Client: The target is a nitrogenase-associated protein from Sulfuricurvum: MIKLVVFYEKPFCAANAKQKQILRASGCTIIERNLLEHDLDKETLRTFMGEKKVTDWFNPAAPAIKNGEISPDTLNEEAAMELLMSNPILIRRPLMVIGSEKLCGFDADKVSEVLERYVEPMPKINCMEKGCLEKRSE

The starting nanobody, numbered sequentially, is: EVQLVESGGGLVQPGGSLRLSCAASGFHFYLYWFSWVRQAPGKGLEWIGRINTKGNTNYNPSLQSLVTISRDNSKNTLYLQMNSLRAEDTATYYCARVNYQYGRPDYWGQGTTVTVSS

Predicted complex (target, then binder):
Amino acid sequence: MIKLVVFYEKPFCAANAKQKQILRASGCTIIERNLLEHDLDKETLRTFMGEKKVTDWFNPAAPAIKNGEISPDTLNEEAAMELLMSNPILIRRPLMVIGSEKLCGFDADKVSEVLERYVEPMPKINCMEKGCLEKRSE
Amino acid sequence: EVQLVESGGGLVQPGGSLRLSCAASGFHFYLYWFSWVRQAPGKGLEWIGRINTKGNTNYNPSLQSLVTISRDNSKNTLYLQMNSLRAEDTATYYCARVNYQYGRPDYWGQGTTVTVSS
């Protein structure tokens, strides 16, 4: 079984590279996305955050966070999401889709748990040539 | 929707002073850096300066002695004070919201025109 991970990263980030190595060693195939150029809408981005508190939505290494110019602990969800949508560099990395699960940040225990119960995403049946026509060759 | 609206432009005599305003709406003003940029007729854009969330400023060195940028978070308004105006300061003046990711503007106002003439 191929375990797919959609991995939203900052290009050339050493931490993200190490995290991808861990996933590959666990048998995952990685689909890389550039987080700085994502096309996620606000509602979808919110789903990656799950039950995390607002402070944990942010990349603590971002210059504006380190400098104290942005203090995530002072933000409500609406203000936080506005900043993250406008400035993807502020988002805690990586964002991941593993099967049907959406995760923010790399927690090795959580990742292992999700991979153990991995369920392939249900493919959308559409009239794209390959998907529709493969059924006919049965 | 993000909106920035400049005002306060007009005709002013050489040596005069003028304060421009930029009214913001549709976003949380206090969360953002802002810049002022100008464009003289037939010329390219010239960066004037930037103000961060704490009110600290950084200016184009060639304009530093002539301009002051300030903000009033309670009024969602950005200001540009200009002094000792000269004919070469004739331009359209724009305010812009700065994108943290790239360090450059992502939303611009329509501009307000300043004409310095006798």

Consultant: All structures and binding outcomes here are computed predictions, not measurements.

Client: Does T53→H/Q101→M reduce the binder's hold on the target?

Consultant: Yes, the predicted hold is much weaker. In the parent, CDR2's T53 hydrogen-bonds to the backbone of target E69, while CDR3's Q101 packs against target L36 and I89 and bonds to their backbones. Methionine lacks glutamine's amide, a plausible cost, but the variant has no reliable pose to confirm it.

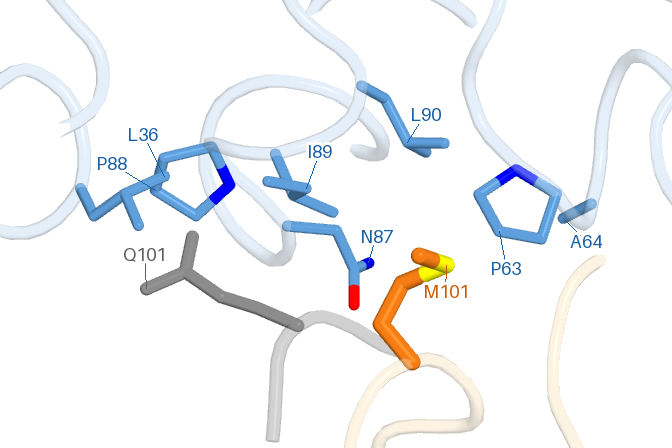
Q101→M near target L36, N87 and I89, with the old side chain gray, the new one orange and target residues blue. Here and below, any dashes link polar atoms that lie close in one sampled model; a bond that most other predictions lack is treated as absent in the text.

Client: Rate F27→K/T53→H as a change to binding.

Consultant: Very harmful, by prediction. CDR1's F27 only grazes target E82, and the variant cannot be placed with confidence. Two failed rounds share T53→H, which makes it suspect without isolating it.

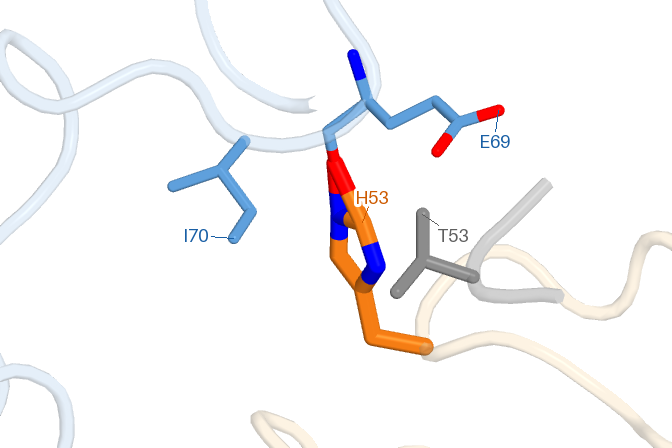
T53→H beside target E69 and I70.

Client: After F27→L/Y100→H, does binding go down?

Consultant: Yes, predicted binding falls sharply. CDR3's Y100 lies against target I70, L83 and N87. The smaller, more polar histidine may cover this largely hydrophobic patch poorly, though its contacts are uncertain.

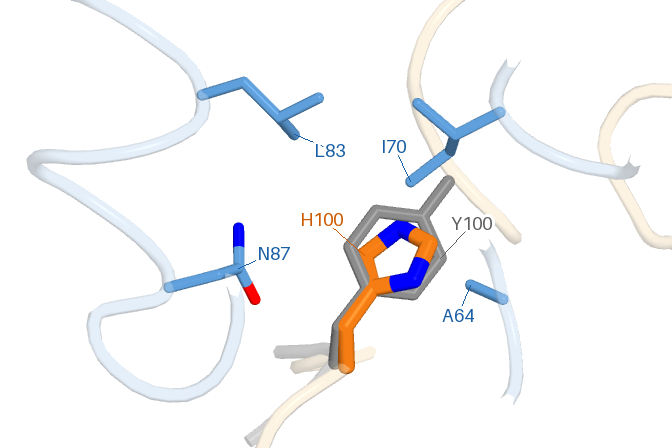
Y100→H among target A64, I70, L83 and N87.

Client: Does Y100→F/Q101→M make a better binder?

Consultant: No, a far worse one is predicted, with no dependable pose. Phenylalanine keeps the ring, but the pair removes Y100's hydroxyl and Q101's amide. Either loss could matter, although the amide has the clearer bonding role.

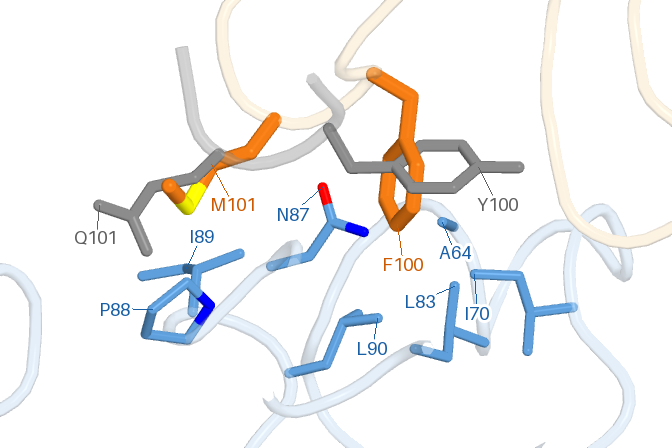
Y100→F/Q101→M near target I70, L83, N87 and I89.

Client: Does Q101→Y/Y102→F bind more tightly or more loosely than the parent?

Consultant: Much more loosely, as modelled. Binder Y102 has no stable target contact, so suspicion falls on position 101, where a bulky ring probably cannot reproduce glutamine's bonds to the target backbone. The new arrangement is unresolved.

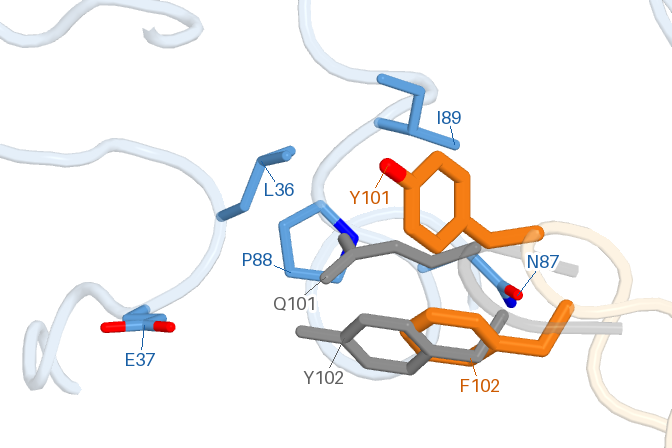
Q101→Y/Y102→F near target L36, E37 and I89.

Client: Does H28→F/Y32→F weaken the hold?

Consultant: Yes, the expected hold is reduced. In CDR1, H28 and Y32 both hydrogen-bond to E82 on a target helix. No trustworthy pose emerges, but neither phenylalanine side chain could donate such a bond.

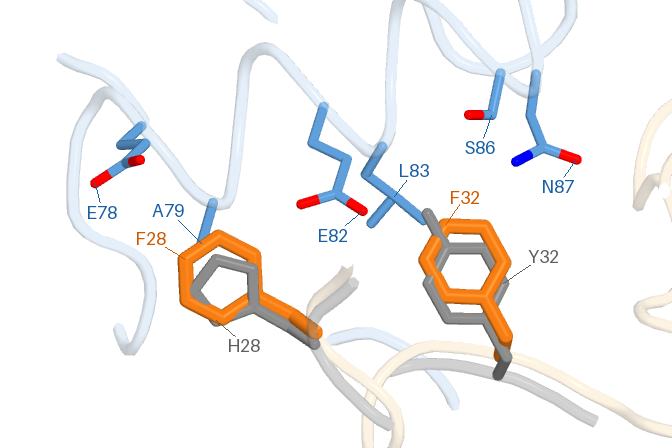
H28→F/Y32→F beside target E78, E82 and L83.

Client: How would you rate W33→F/R97→Y/Y100→D?

Consultant: Very harmful to predicted binding. Binder W33 rests on target E69, while R97 just brushes target S86. Aspartate would put a charge where Y100 meets hydrophobic side chains, a likely penalty, though three mutations and an uncertain pose leave the cause open.

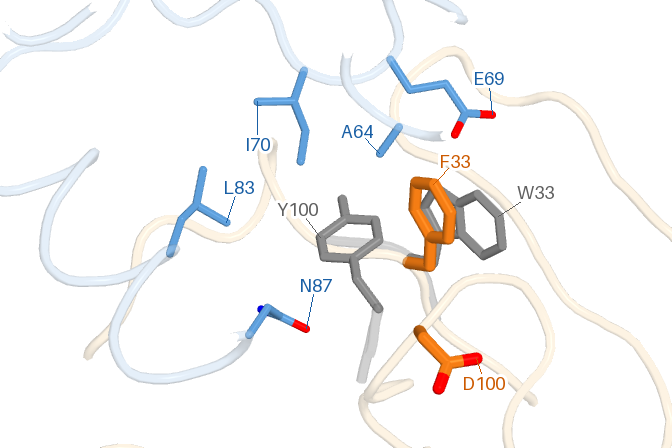
Y100→D and W33→F, laid onto the parent's pose, near target E69, I70 and L83.

Client: Does binding drop after H28→L/Y32→I?

Consultant: Yes, it is predicted to drop steeply, leaving no convincing pose. These aliphatic residues give up both side-chain hydrogen bonds to target E82, and losing the flat rings may also spoil packing along the helix.

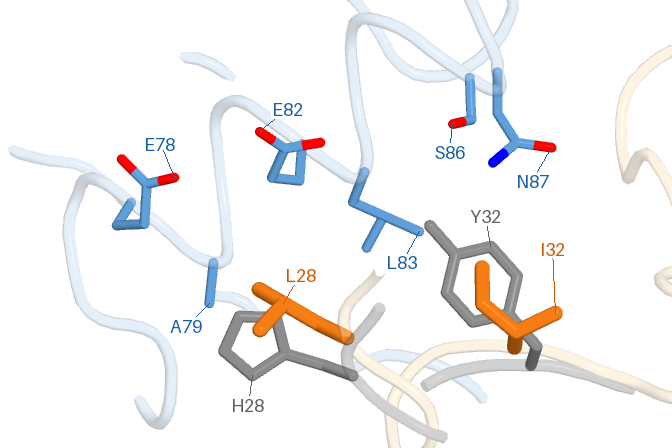
H28→L/Y32→I beside target E78, E82 and L83.

Client: Is the binder better with Y32→H/T53→F/Y102→W?

Consultant: No, it is predicted to be about the same, so the parent stays. H32 keeps the bond to target E82 but loses tyrosine's packing. F53 trades threonine's hydrogen bond for packing against target E69 and I70, and W102 reaches target L36 and E37. Among other shifts, binder Y100 loses contact with I70. Gains and losses may cancel, and T53's bond appears replaceable.

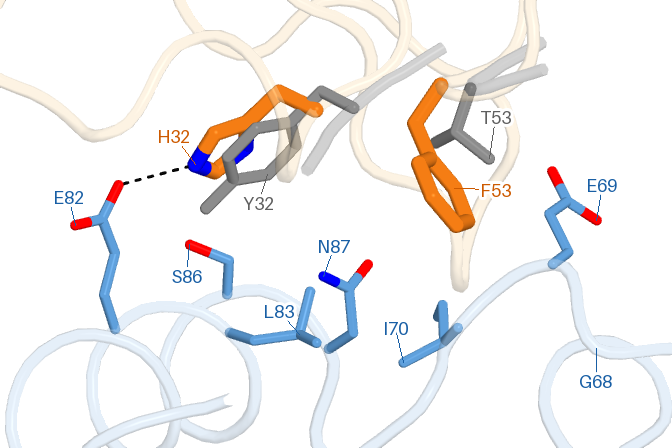
Y32→H and T53→F near target E69, I70, E82 and L83.

Client: Is binding tighter or looser with Y32→E/N99→L?

Consultant: Far looser, by prediction. Glutamate would probably repel target E82, and leucine cannot supply the side-chain bond that CDR3's N99 makes to the backbone of target S86. Where the variant sits is unclear.

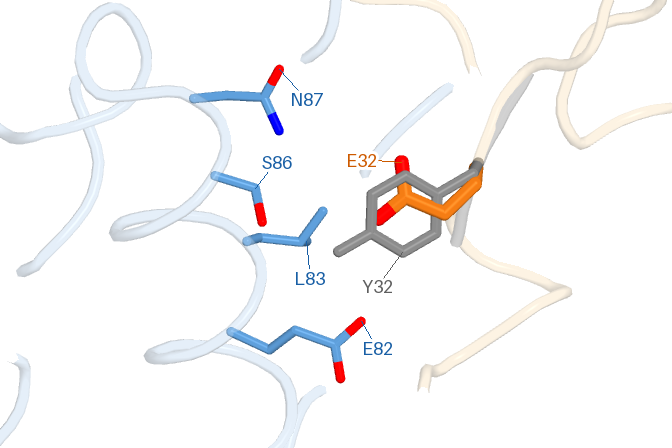
Y32→E, laid onto the parent's pose, beside target E82, L83, S86 and N87.

Client: Does Y32→W/K54→L reduce the hold?

Consultant: No, the predicted hold becomes much firmer, and this is the new parent. W32 retains the bond to target E82 and spreads over L83, S86 and N87. In CDR2, L54 packs against target E69, which lysine only skimmed. Binder H28 and L31 also gain contact with target A79 and L75 respectively, and W33 bonds to E69. A larger ring that still donates a hydrogen bond plausibly helps, though this round does not separate the mutations.

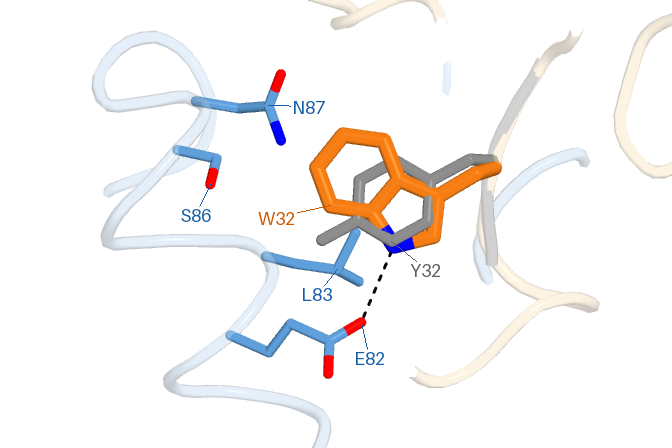
Y32→W beside target E82, L83, S86 and N87.

Client: Rate F27→K/H28→Y on that parent.

Consultant: Very harmful, the predictions say, with no settled pose. F27 is peripheral, but H28 fits against target E78, A79 and E82, bonding to E82 through both backbone and side chain. Tyrosine may be too long to preserve that geometry.

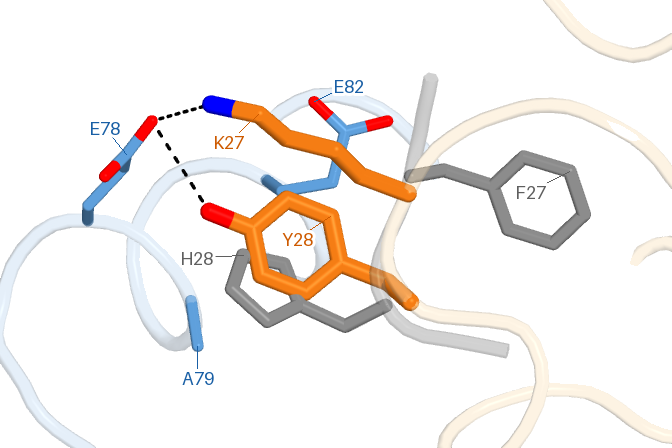
F27→K/H28→Y near target E78, A79 and E82.

Client: After T53→D/R97→G/N99→F, does binding go down?

Consultant: Yes, computed binding falls a long way, and the new contacts cannot be assigned. Aspartate would bring a negative charge near target E69. Binder R97 and N99 touch the target only lightly here, so replacing them might instead disturb CDR3's shape.

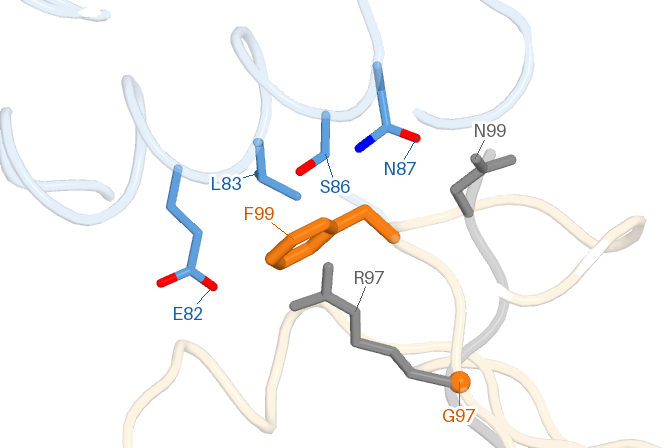
N99→F and R97→G, laid onto the parent's pose, near target S86 and N87.

Client: Does Y30→S/F34→M/L54→K make a better binder?

Consultant: Yes, it is predicted to, and it becomes the parent. The contacts do not explain why. S30 loses a faint touch on target L75, position 34 has no steady contact either way, and the restored K54 gives up packing on target E69. Leucine at 54 thus seems dispensable, which points toward W32 in the earlier gain.

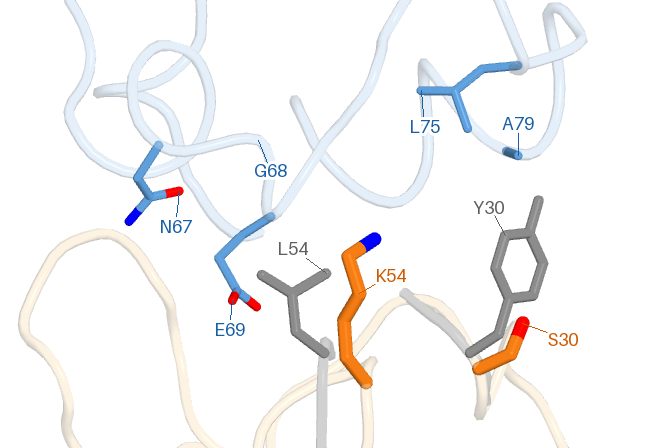
L54→K and Y30→S near target G68, E69 and L75.

Client: Does W33→R/D106→L bind more tightly or more loosely than this parent?

Consultant: More tightly, as modelled, and both mutations are kept. R33 forms a salt bridge with target E69, replacing tryptophan's packing and hydrogen bond. In CDR3, D106 barely reaches target S86 and L106 makes no steady contact. Nearby, binder R104 gains bonds to the backbones of target M85 and S86, and Y100 reaches target L90, while N99 loses bonds to S86 and N87. Both charge pairing and a CDR3 adjustment may contribute.

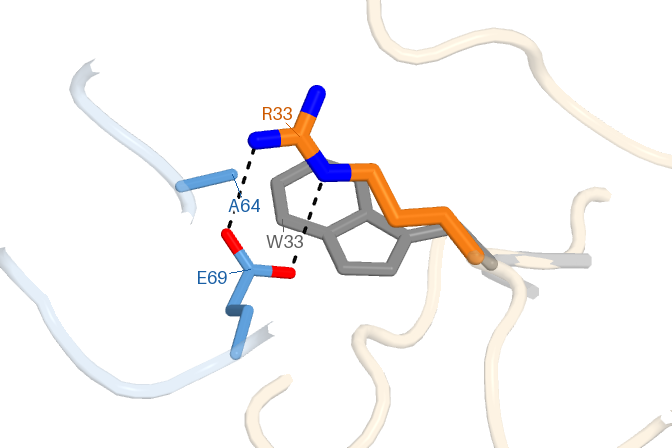
W33→R beside target A64 and E69.

Client: Which design ranks best overall?

Consultant: The one carrying Y30→S/Y32→W/W33→R/F34→M/D106→L, with a confidently modelled interface and far better predicted binding than the start: EVQLVESGGGLVQPGGSLRLSCAASGFHFSLWRMSWVRQAPGKGLEWIGRINTKGNTNYNPSLQSLVTISRDNSKNTLYLQMNSLRAEDTATYYCARVNYQYGRPLYWGQGTTVTVSS

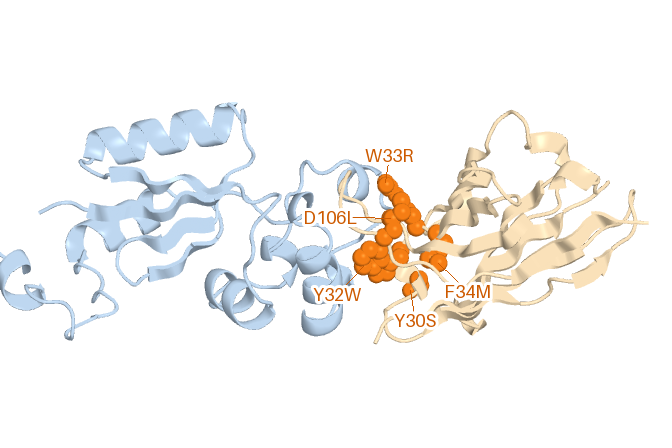
The final complex, with the target pale blue, the binder pale orange and side chains that differ from the start as orange spheres.

Client: What does this target want from a binder?

Consultant: The predictions favor hydrogen-bonding rings around target E82: histidine at binder position 28 and tryptophan at 32, with L31 covering target L75 and L83. At target E69, they favor arginine at 33 for the charge and T53 for the backbone, although phenylalanine at 53 is tolerated in one combination. In CDR3, they favor Y100 on the hydrophobic patch around target I70, L83 and L90, with Q101 and R104 offering polar groups to the target backbone.

They disfavor side chains that cannot donate a hydrogen bond at 28 and 32, acidic residues at 32, 53 and 100, histidine at 53, and the replacements tried for H28, Y100 and Q101. Every round combines mutations, so these preferences for single positions remain inferences.